The target is an Actinomycetes protein of the DUF4286 family, and the sequence used here may represent just one of its domains.

Target sequence: MNTAARWLLVVDVTVEESVEDDWNRWYDEVHLPEIAGCPGFVSGERYVSAAGGGRRYLSLYEIDDPAVLDGAEFRRRRGWSRFAPHVQATVRVYGRRAESGTEERAESGAGRAEARS

Starting binder, a minibinder of 88 residues: VKLRLSDYSFDDIEDAIELAADLLIENPDMPLDEVLRIAAKRLSGKSVEFSMSAAIIFLSEVRKMLRKRGYSFKEIARKFPQLNEYAV

Computed backbone of the complex, before any changes:
């Protein structure tokens, strides 16, 4: 584990069965290496839901900072290519919780936010 | 200063997601920058921009909302192709 890797980009995916094998091959051989190789990405790993859990896939990328997602290389590499009609994903960003104290996290649907006018 | 989703309640974020989905359904050609500006103003009450991480997260939830409203994967790709600009 890299001590500089304080954030996770989490991509939780469903994919239509008709393209699942081709999509996994593309993801493993092309997409994961390209995304994980972008500036500020420390690592990338993929997981699949437990047996009987259906067709959910999880990609976890360790990143230096959420700002790396503004990078030009990441913008060029992101996307689902020909699989876009068959894929749905939810994306979240988490900061490391415990080791160096509390840091704010950016994540969908989570927050300490209050409305402002 | 960029908008961070962690600054807002779940209910406020959901309201903004519903607004963004409504905008896309009513205006399929609307540029996502415009959708995001309107949603950010709904959330913050000000002219503020999403950070890229917040935009990616937010638009992934908008895509999920479109699914809940009955749009298939193929319909989303065909009707709202601009959403692919933020696919991860």
């Amino acid at each position: 584990m890299n001590t500089a890797a304080r954030w996770l980009l989490v991509v939780d995916v469903t994919v239509e069965e008709s393209v699942e094998d081709d999509w996994n091959r593309w993801y493993d051989e092309v997409h994961l290496p390209e995304i994980a190789g972008c500036p500020g990405f420390v690592s990338g790993e993929r997981y699949v839901s437990a047996a009987g859990g259906g067709r959910r896939y999880l990609s976890l990328y360790e990143i230096d900072d959420p700002a790396v997602l503004d990078g030009a290389e990441f913008r060029r590499r992101r996307g689902w290519s020909r699989f876009a009609p068959h894929v749905q994903a939810t994306v979240r960003v988490y900061g490391r919780r415990a080791e160096s104290g509390t840091e704010e996290r950016a994540e969908s649907g989570a927050g300490r936010a209050e409305a402002r006018s | 200063v960029k908008l961070r989703l962690s600054d807002y309640s779940f209910d406020d974020i959901e309201d903004a997601i519903e607004l963004a989905a409504d905008l896309l359904i009513e205006n399929p050609d609307m540029p996502l920058d415009e959708v995001l500006r309107i949603a950010a103003k709904r959330l913050s009450g000000k002219s503020v921009e999403f950070s890229m991480s917040a935009a990616i997260i937010f638009l992934s939830e908008v895509r999920k909302m479109l699914r809940k409203r009955g749009y298939s994967f193929k319909e989303i790709a065909r009707k709202f192709p601009q959403l692919n600009e933020y696919a991860v």

The site spans the target's strands, including Val87 to Val93, helical residues such as Leu69, Asp70, Phe74 and Arg75, and loops that include Arg78 to Trp80 and Gly109 to Arg112. Every structure and binding outcome here is computed, and none has been measured. Each step makes one replacement in the parent, the best design up to that point.

The first step is Tyr86→Asp, in the binder's fifth helix. The starting design has no reliable placement on the target, so no partners can be assigned to the tyrosine. The variant comes out behind in the prediction. Its placement is also uncertain, leaving the loss unexplained.

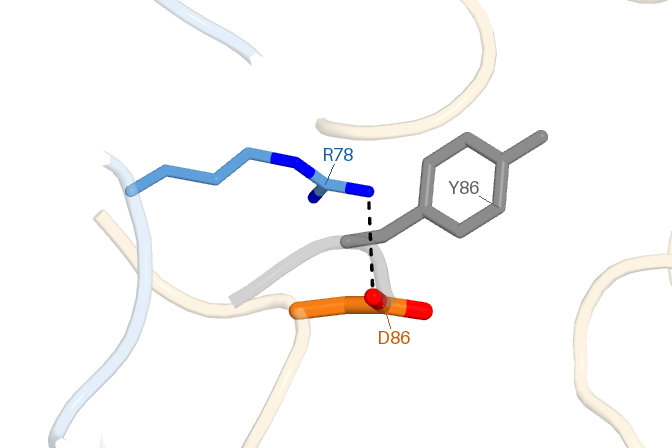
Tyr86→Asp with target Arg78, showing the old side chain in gray, the new one in orange and target residues in blue. These views use one predicted model apiece and draw its polar contacts as dashes; the discussion ignores those that don't recur across predictions.

Ser44→Gln lengthens a polar side chain in the second helix, again with no known partners. The prediction hardly moves. The binder still lacks a dependable pose, and the parent is kept.

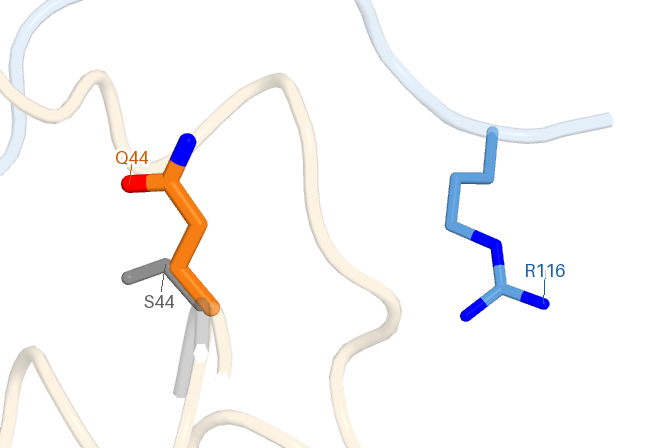
Ser44→Gln, shown with target Arg116.

Tyr86→Glu tries a longer acid in place of the same unplaced tyrosine. This variant is inferior by the score. As with aspartate, there are no trustworthy contacts to say why.

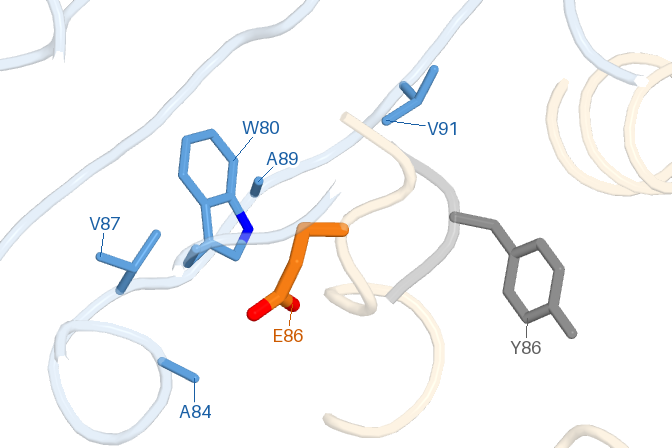
Tyr86→Glu with target Trp80, Ala84, Val87, Ala89 and Val91, the old binder overlaid on the new pose.

Leu43→Ile moves the branch point of a second-helix side chain whose contacts are likewise unknown. The result is about level with the parent, which stays. The docking remains unresolved.

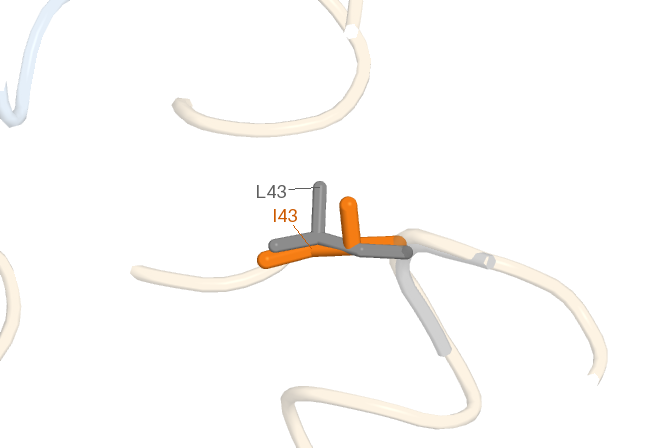
Leu43→Ile, with no target residue near enough to draw.

Met52→Glu puts an acid in the third helix, where methionine has no established partner. The predicted gain is large, and the variant becomes the parent. The binder now docks with confidence: Glu52 rests against target Leu69 and Asp70 and forms salt bridges with target Arg75 and Arg78. Pairing with these arginines probably anchors the helix and outweighs repulsion from the nearby Asp70.

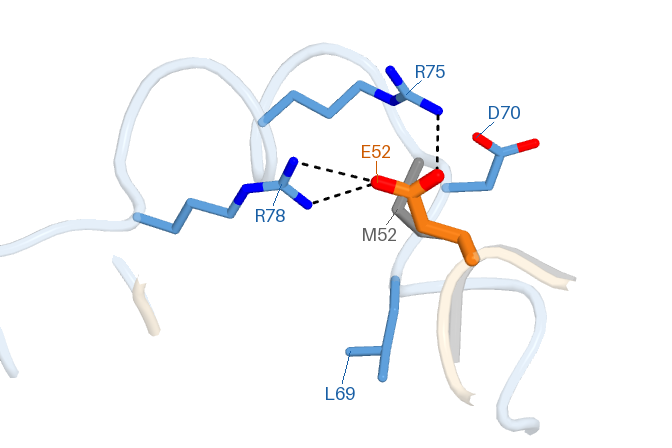
Met52→Glu among target Leu69, Asp70, Arg75 and Arg78.

Lys64→Ala trims a third-helix residue that only grazes target Gln88 and Thr90. The modelled interaction gets weaker. Alanine grazes the same residues, but farther along the helix binder Ile56 loses target Leu69, while binder Ser53 gains it and the backbone at positions 52 and 53 hydrogen-bonds to target Asp70. The cost may lie in this reseating of the helix.

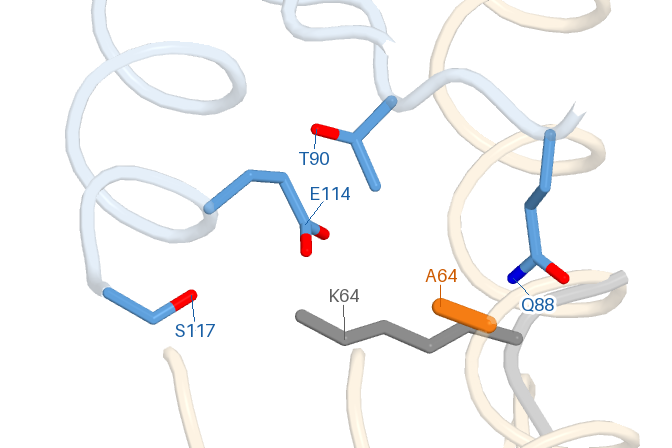
Lys64→Ala near target Gln88 and Thr90.

Phe10→Tyr adds a hydroxyl to a first-helix ring that has no consistent contact with the target. The prediction is essentially unchanged, so phenylalanine stays. Tyrosine reaches target Arg116, but that contact seems to be worth little.

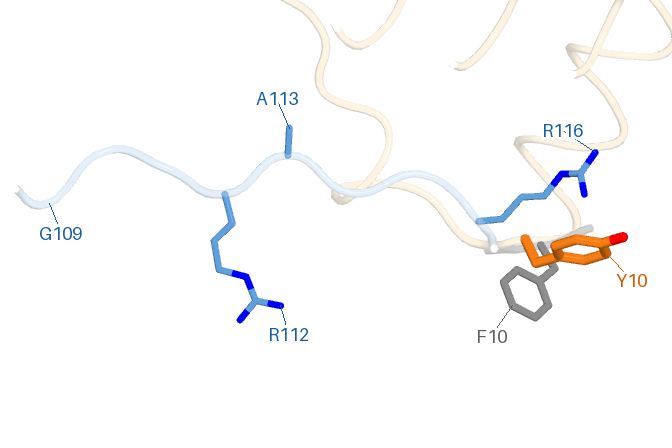
Phe10→Tyr with target Gly109, Arg112, Ala113 and Arg116.

Glu52→Leu replaces the acid that lies against target Leu69 and Asp70 and pairs with target Arg75 and Arg78. The variant is predicted to bind far worse, and it no longer has a reliable pose. Since neither leucine nor methionine supports confident docking, the position appears to need the carboxylate, with hydrophobic bulk a poor substitute.

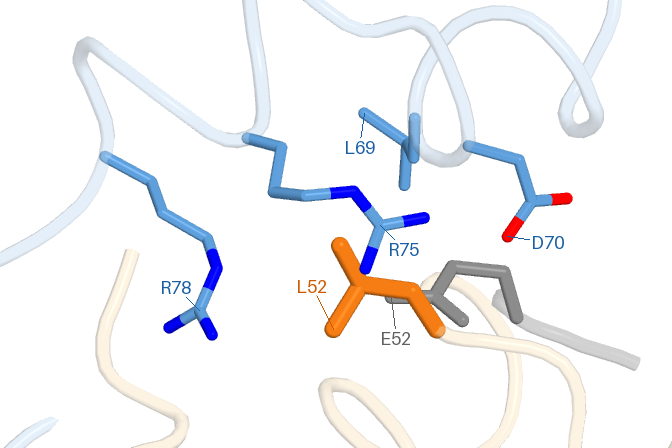
Glu52→Leu among target Leu69, Asp70, Arg75 and Arg78.

Phe73→Val shrinks a fourth-helix residue that lies against target Thr14, Glu16, His86, Val87 and Gln88. The variant is superior by the score and is carried forward. Valine covers a smaller patch, target Pro85, His86 and Val87. Binder Lys74 gains a salt bridge with target Glu16, although backbone-mediated hydrogen bonds to target Pro85 and Gln88 disappear and binder Lys64 approaches the like-charged target Arg92. Removing the ring plausibly lets the helix settle and its lysine find the acid.

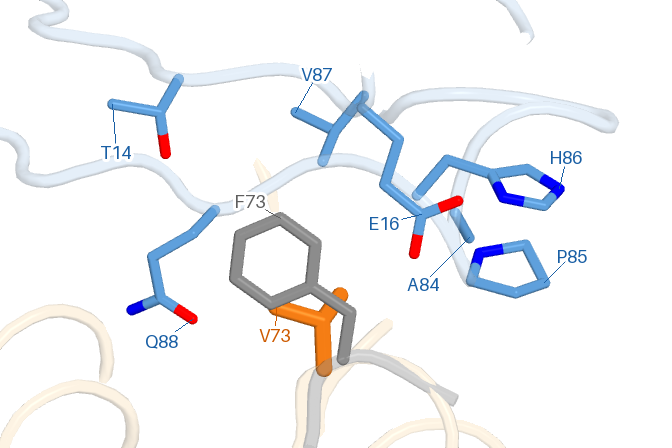
Phe73→Val with target Thr14, Glu16, Pro85, His86, Val87 and Gln88.

Arg63→Gln shortens and neutralizes a third-helix residue that leans on target Gln88. A predicted loss follows. Glutamine keeps no lasting contact with the target, and a new hydrogen bond from binder Arg67 to target Gln88 does not compensate. Arginine's reach probably matters here.

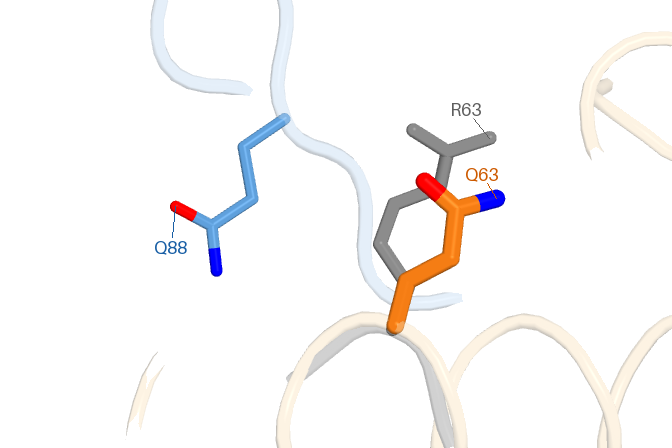
Arg63→Gln beside target Gln88.

Ala87→Gln alters the binder's tail, where alanine makes a backbone-to-backbone hydrogen bond with target Gly79. The variant is predicted to bind worse. Yet glutamine keeps that bond and both touches and hydrogen-bonds to target Trp80, while binder Val88 gains target Val11 and His31. These added contacts do not explain the loss.

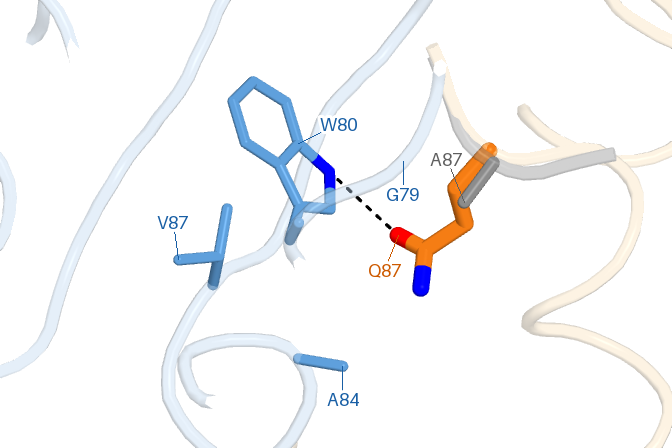
Ala87→Gln with target Gly79, Trp80, Ala84 and Val87.

Ile57→Val removes a methyl group from a third-helix residue resting on target Val93. The modelled interaction gets stronger, and this design becomes the parent. Valine sits against target Arg92 instead, and binder Glu61 gains contact with target Ala110. The smaller side chain may let the helix fit the strand more comfortably.

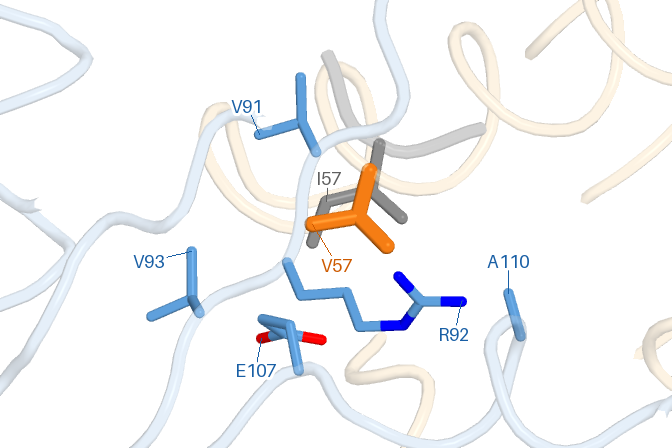
Ile57→Val with target Val91, Arg92, Val93, Glu107 and Ala110.

Ser6→Glu adds charge to a binder loop that lightly brushes target Ala106 and Glu107. The two designs are about even in the prediction, and serine is retained. Glutamate merely brushes target Ala110 and Arg112, and binder Glu61 loses target Ala110. With no salt bridge formed, the charge apparently has little to offer.

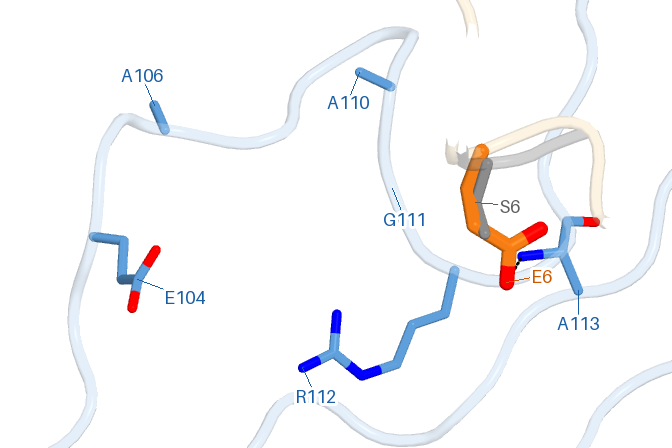
Ser6→Glu near target Ala106, Ala110 and Arg112.

Tyr86→Gln revisits the fifth helix, where tyrosine is now seen to make only glancing contact with target Arg78. The variant comes out far behind in the prediction. The new residue's backbone hydrogen-bonds to that arginine, and binder Ala87 reaches target Trp80. However, binder Glu61 loses its salt bridge with target Arg92, and binder Arg63 leaves target Gln88 for the backbone of target Val87. Such distant changes suggest that tyrosine helps organize the binder.

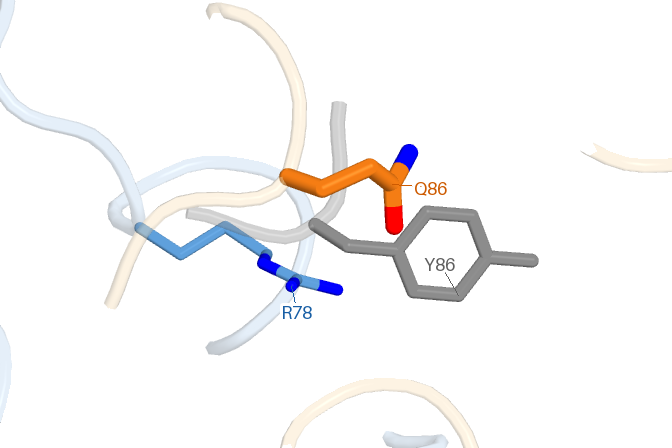
Tyr86→Gln beside target Arg78.

Ser53→Gly removes a third-helix side chain that skims target Pro66, Leu69, Val93 and Glu107. This design is inferior by the score. Glycine skims target Leu69 and Asp70, and the pose shifts. Despite some new contacts, binder Ile56 loses target Leu69, binder Glu61 loses target Ala110 and binder Val73 loses target Pro85. Glycine's flexibility may loosen the helix right beside its charged anchor.

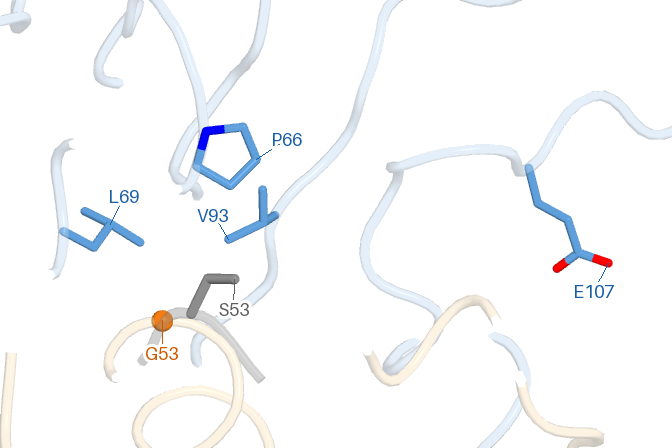
Ser53→Gly with target Pro66, Leu69, Val93 and Glu107.

Ile56→Met puts a longer, flexible side chain where the third helix meets target Leu69 and Val91. The predicted loss is large. Methionine keeps both partners and adds target Phe74, but the pose moves, with binder Val88 leaving target Phe74 for Val11 and His31, and binder Glu61 leaving target Ala110. The extra reach may disturb a fit that suits compact isoleucine.

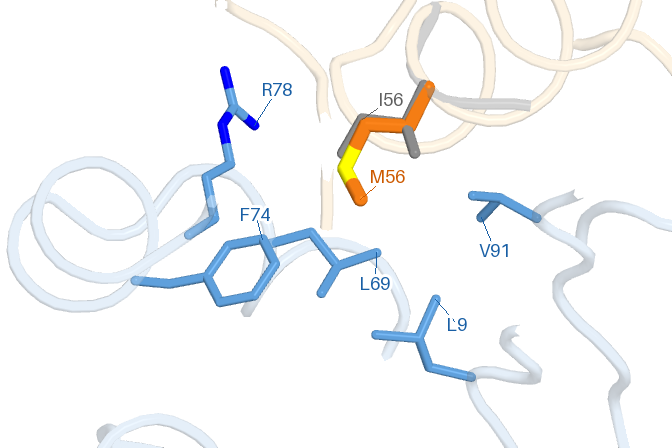
Ile56→Met among target Leu9, Leu69, Phe74, Arg78 and Val91.

Ile56→Phe offers an aromatic ring to the same patch of target Leu69 and Val91. The variant is predicted to bind worse. The ring abandons both residues for target Phe74 and Arg78, and binder Glu61 and Arg63 lose target Ala110 and Gln88, respectively. Together with the methionine result, this suggests that shape matters here as well as hydrophobicity.

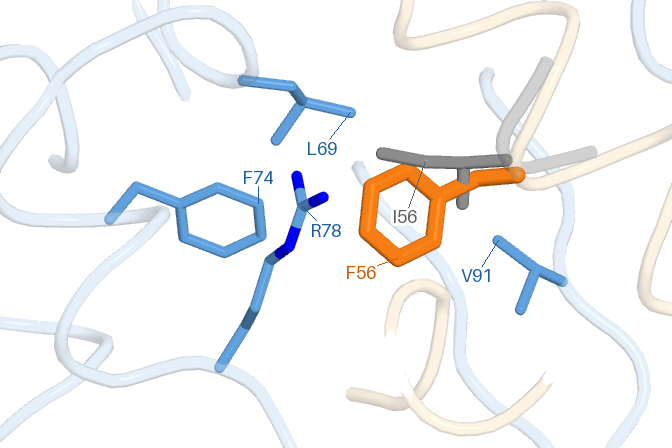
Ile56→Phe among target Leu69, Phe74, Arg78 and Val91.

Val88→Lys changes the binder's C-terminal residue, which nestles against target Phe74. The modelled interaction gets much weaker, and confident docking is lost. Lysine probably gives up a useful hydrophobic contact while bringing positive charge toward the target's run of arginines, Arg75 to Arg78.

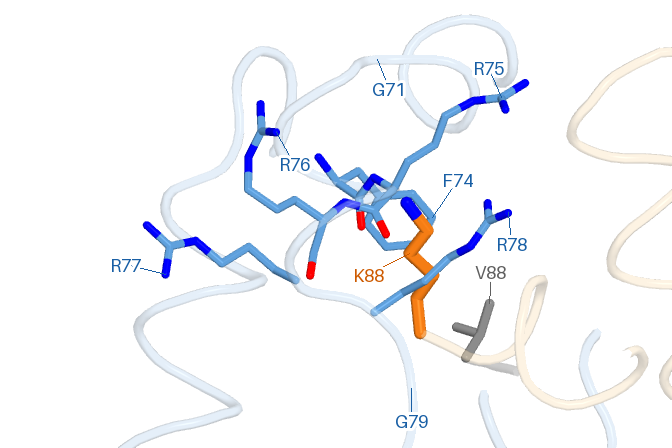
Val88→Lys overlaid on the parent's pose, with target Phe74 and Arg75 to Arg78.

Tyr86→Asn places a short amide where tyrosine just touches target Arg78. The variant is far inferior by the score. Asparagine hydrogen-bonds to that arginine through both backbone and side chain, and other contacts appear as binder Glu61 loses target Ala110. These changes do little to explain so large a drop. Aspartate, glutamate, glutamine and asparagine all lose to tyrosine, so its ring may support the binder's own structure.

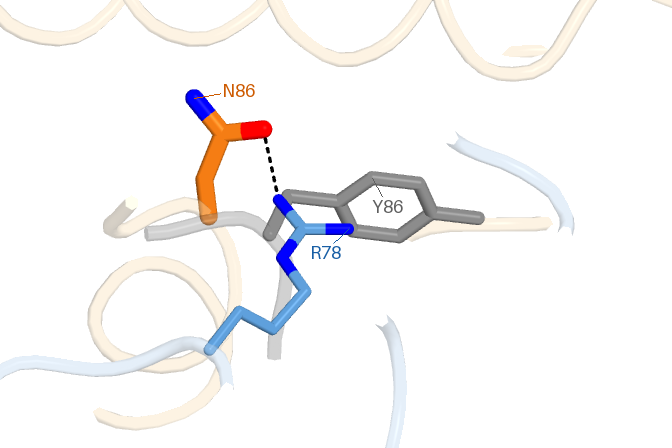
Tyr86→Asn beside target Arg78.

The best design overall carries Met52→Glu, Phe73→Val and Ile57→Val. It has a confidently modelled interface and is predicted to bind far better than the starting design.

Final sequence: VKLRLSDYSFDDIEDAIELAADLLIENPDMPLDEVLRIAAKRLSGKSVEFSESAAIVFLSEVRKMLRKRGYSVKEIARKFPQLNEYAV

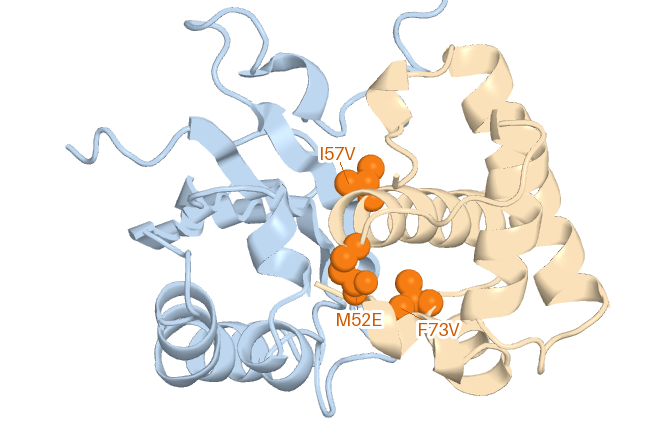
The final complex, with the target in pale blue, the binder in pale orange and side chains that differ from the start as orange spheres.

The predictions favor a binder whose third helix carries the interface, anchored by glutamate at position 52 against target Arg75 and Arg78. Along that helix they favor Ile56 on target Leu69 and Val91, the smaller Val57 against target Arg92, and the long Arg63 on target Gln88. In the best model, binder Ser60 also hydrogen-bonds to the backbone of target Val91 and binder Glu61 pairs with target Arg92, though neither is varied. Small hydrophobic residues suit the flanks, with binder Val73 on target Pro85 to Val87 and binder Val88 on target Phe74. Binder Ser53, Lys64, Tyr86 and Ala87 are worth keeping despite their modest side-chain contacts.

The predictions disfavor a hydrophobic residue at binder position 52, glycine at 53, longer or bulkier side chains at 56, a phenylalanine ring at 73, acids or amides at 86, and positive charge at 88. On this target, added contacts alone are a poor guide to predicted binding, and the favored designs keep the charged anchor and fit compact side chains around it.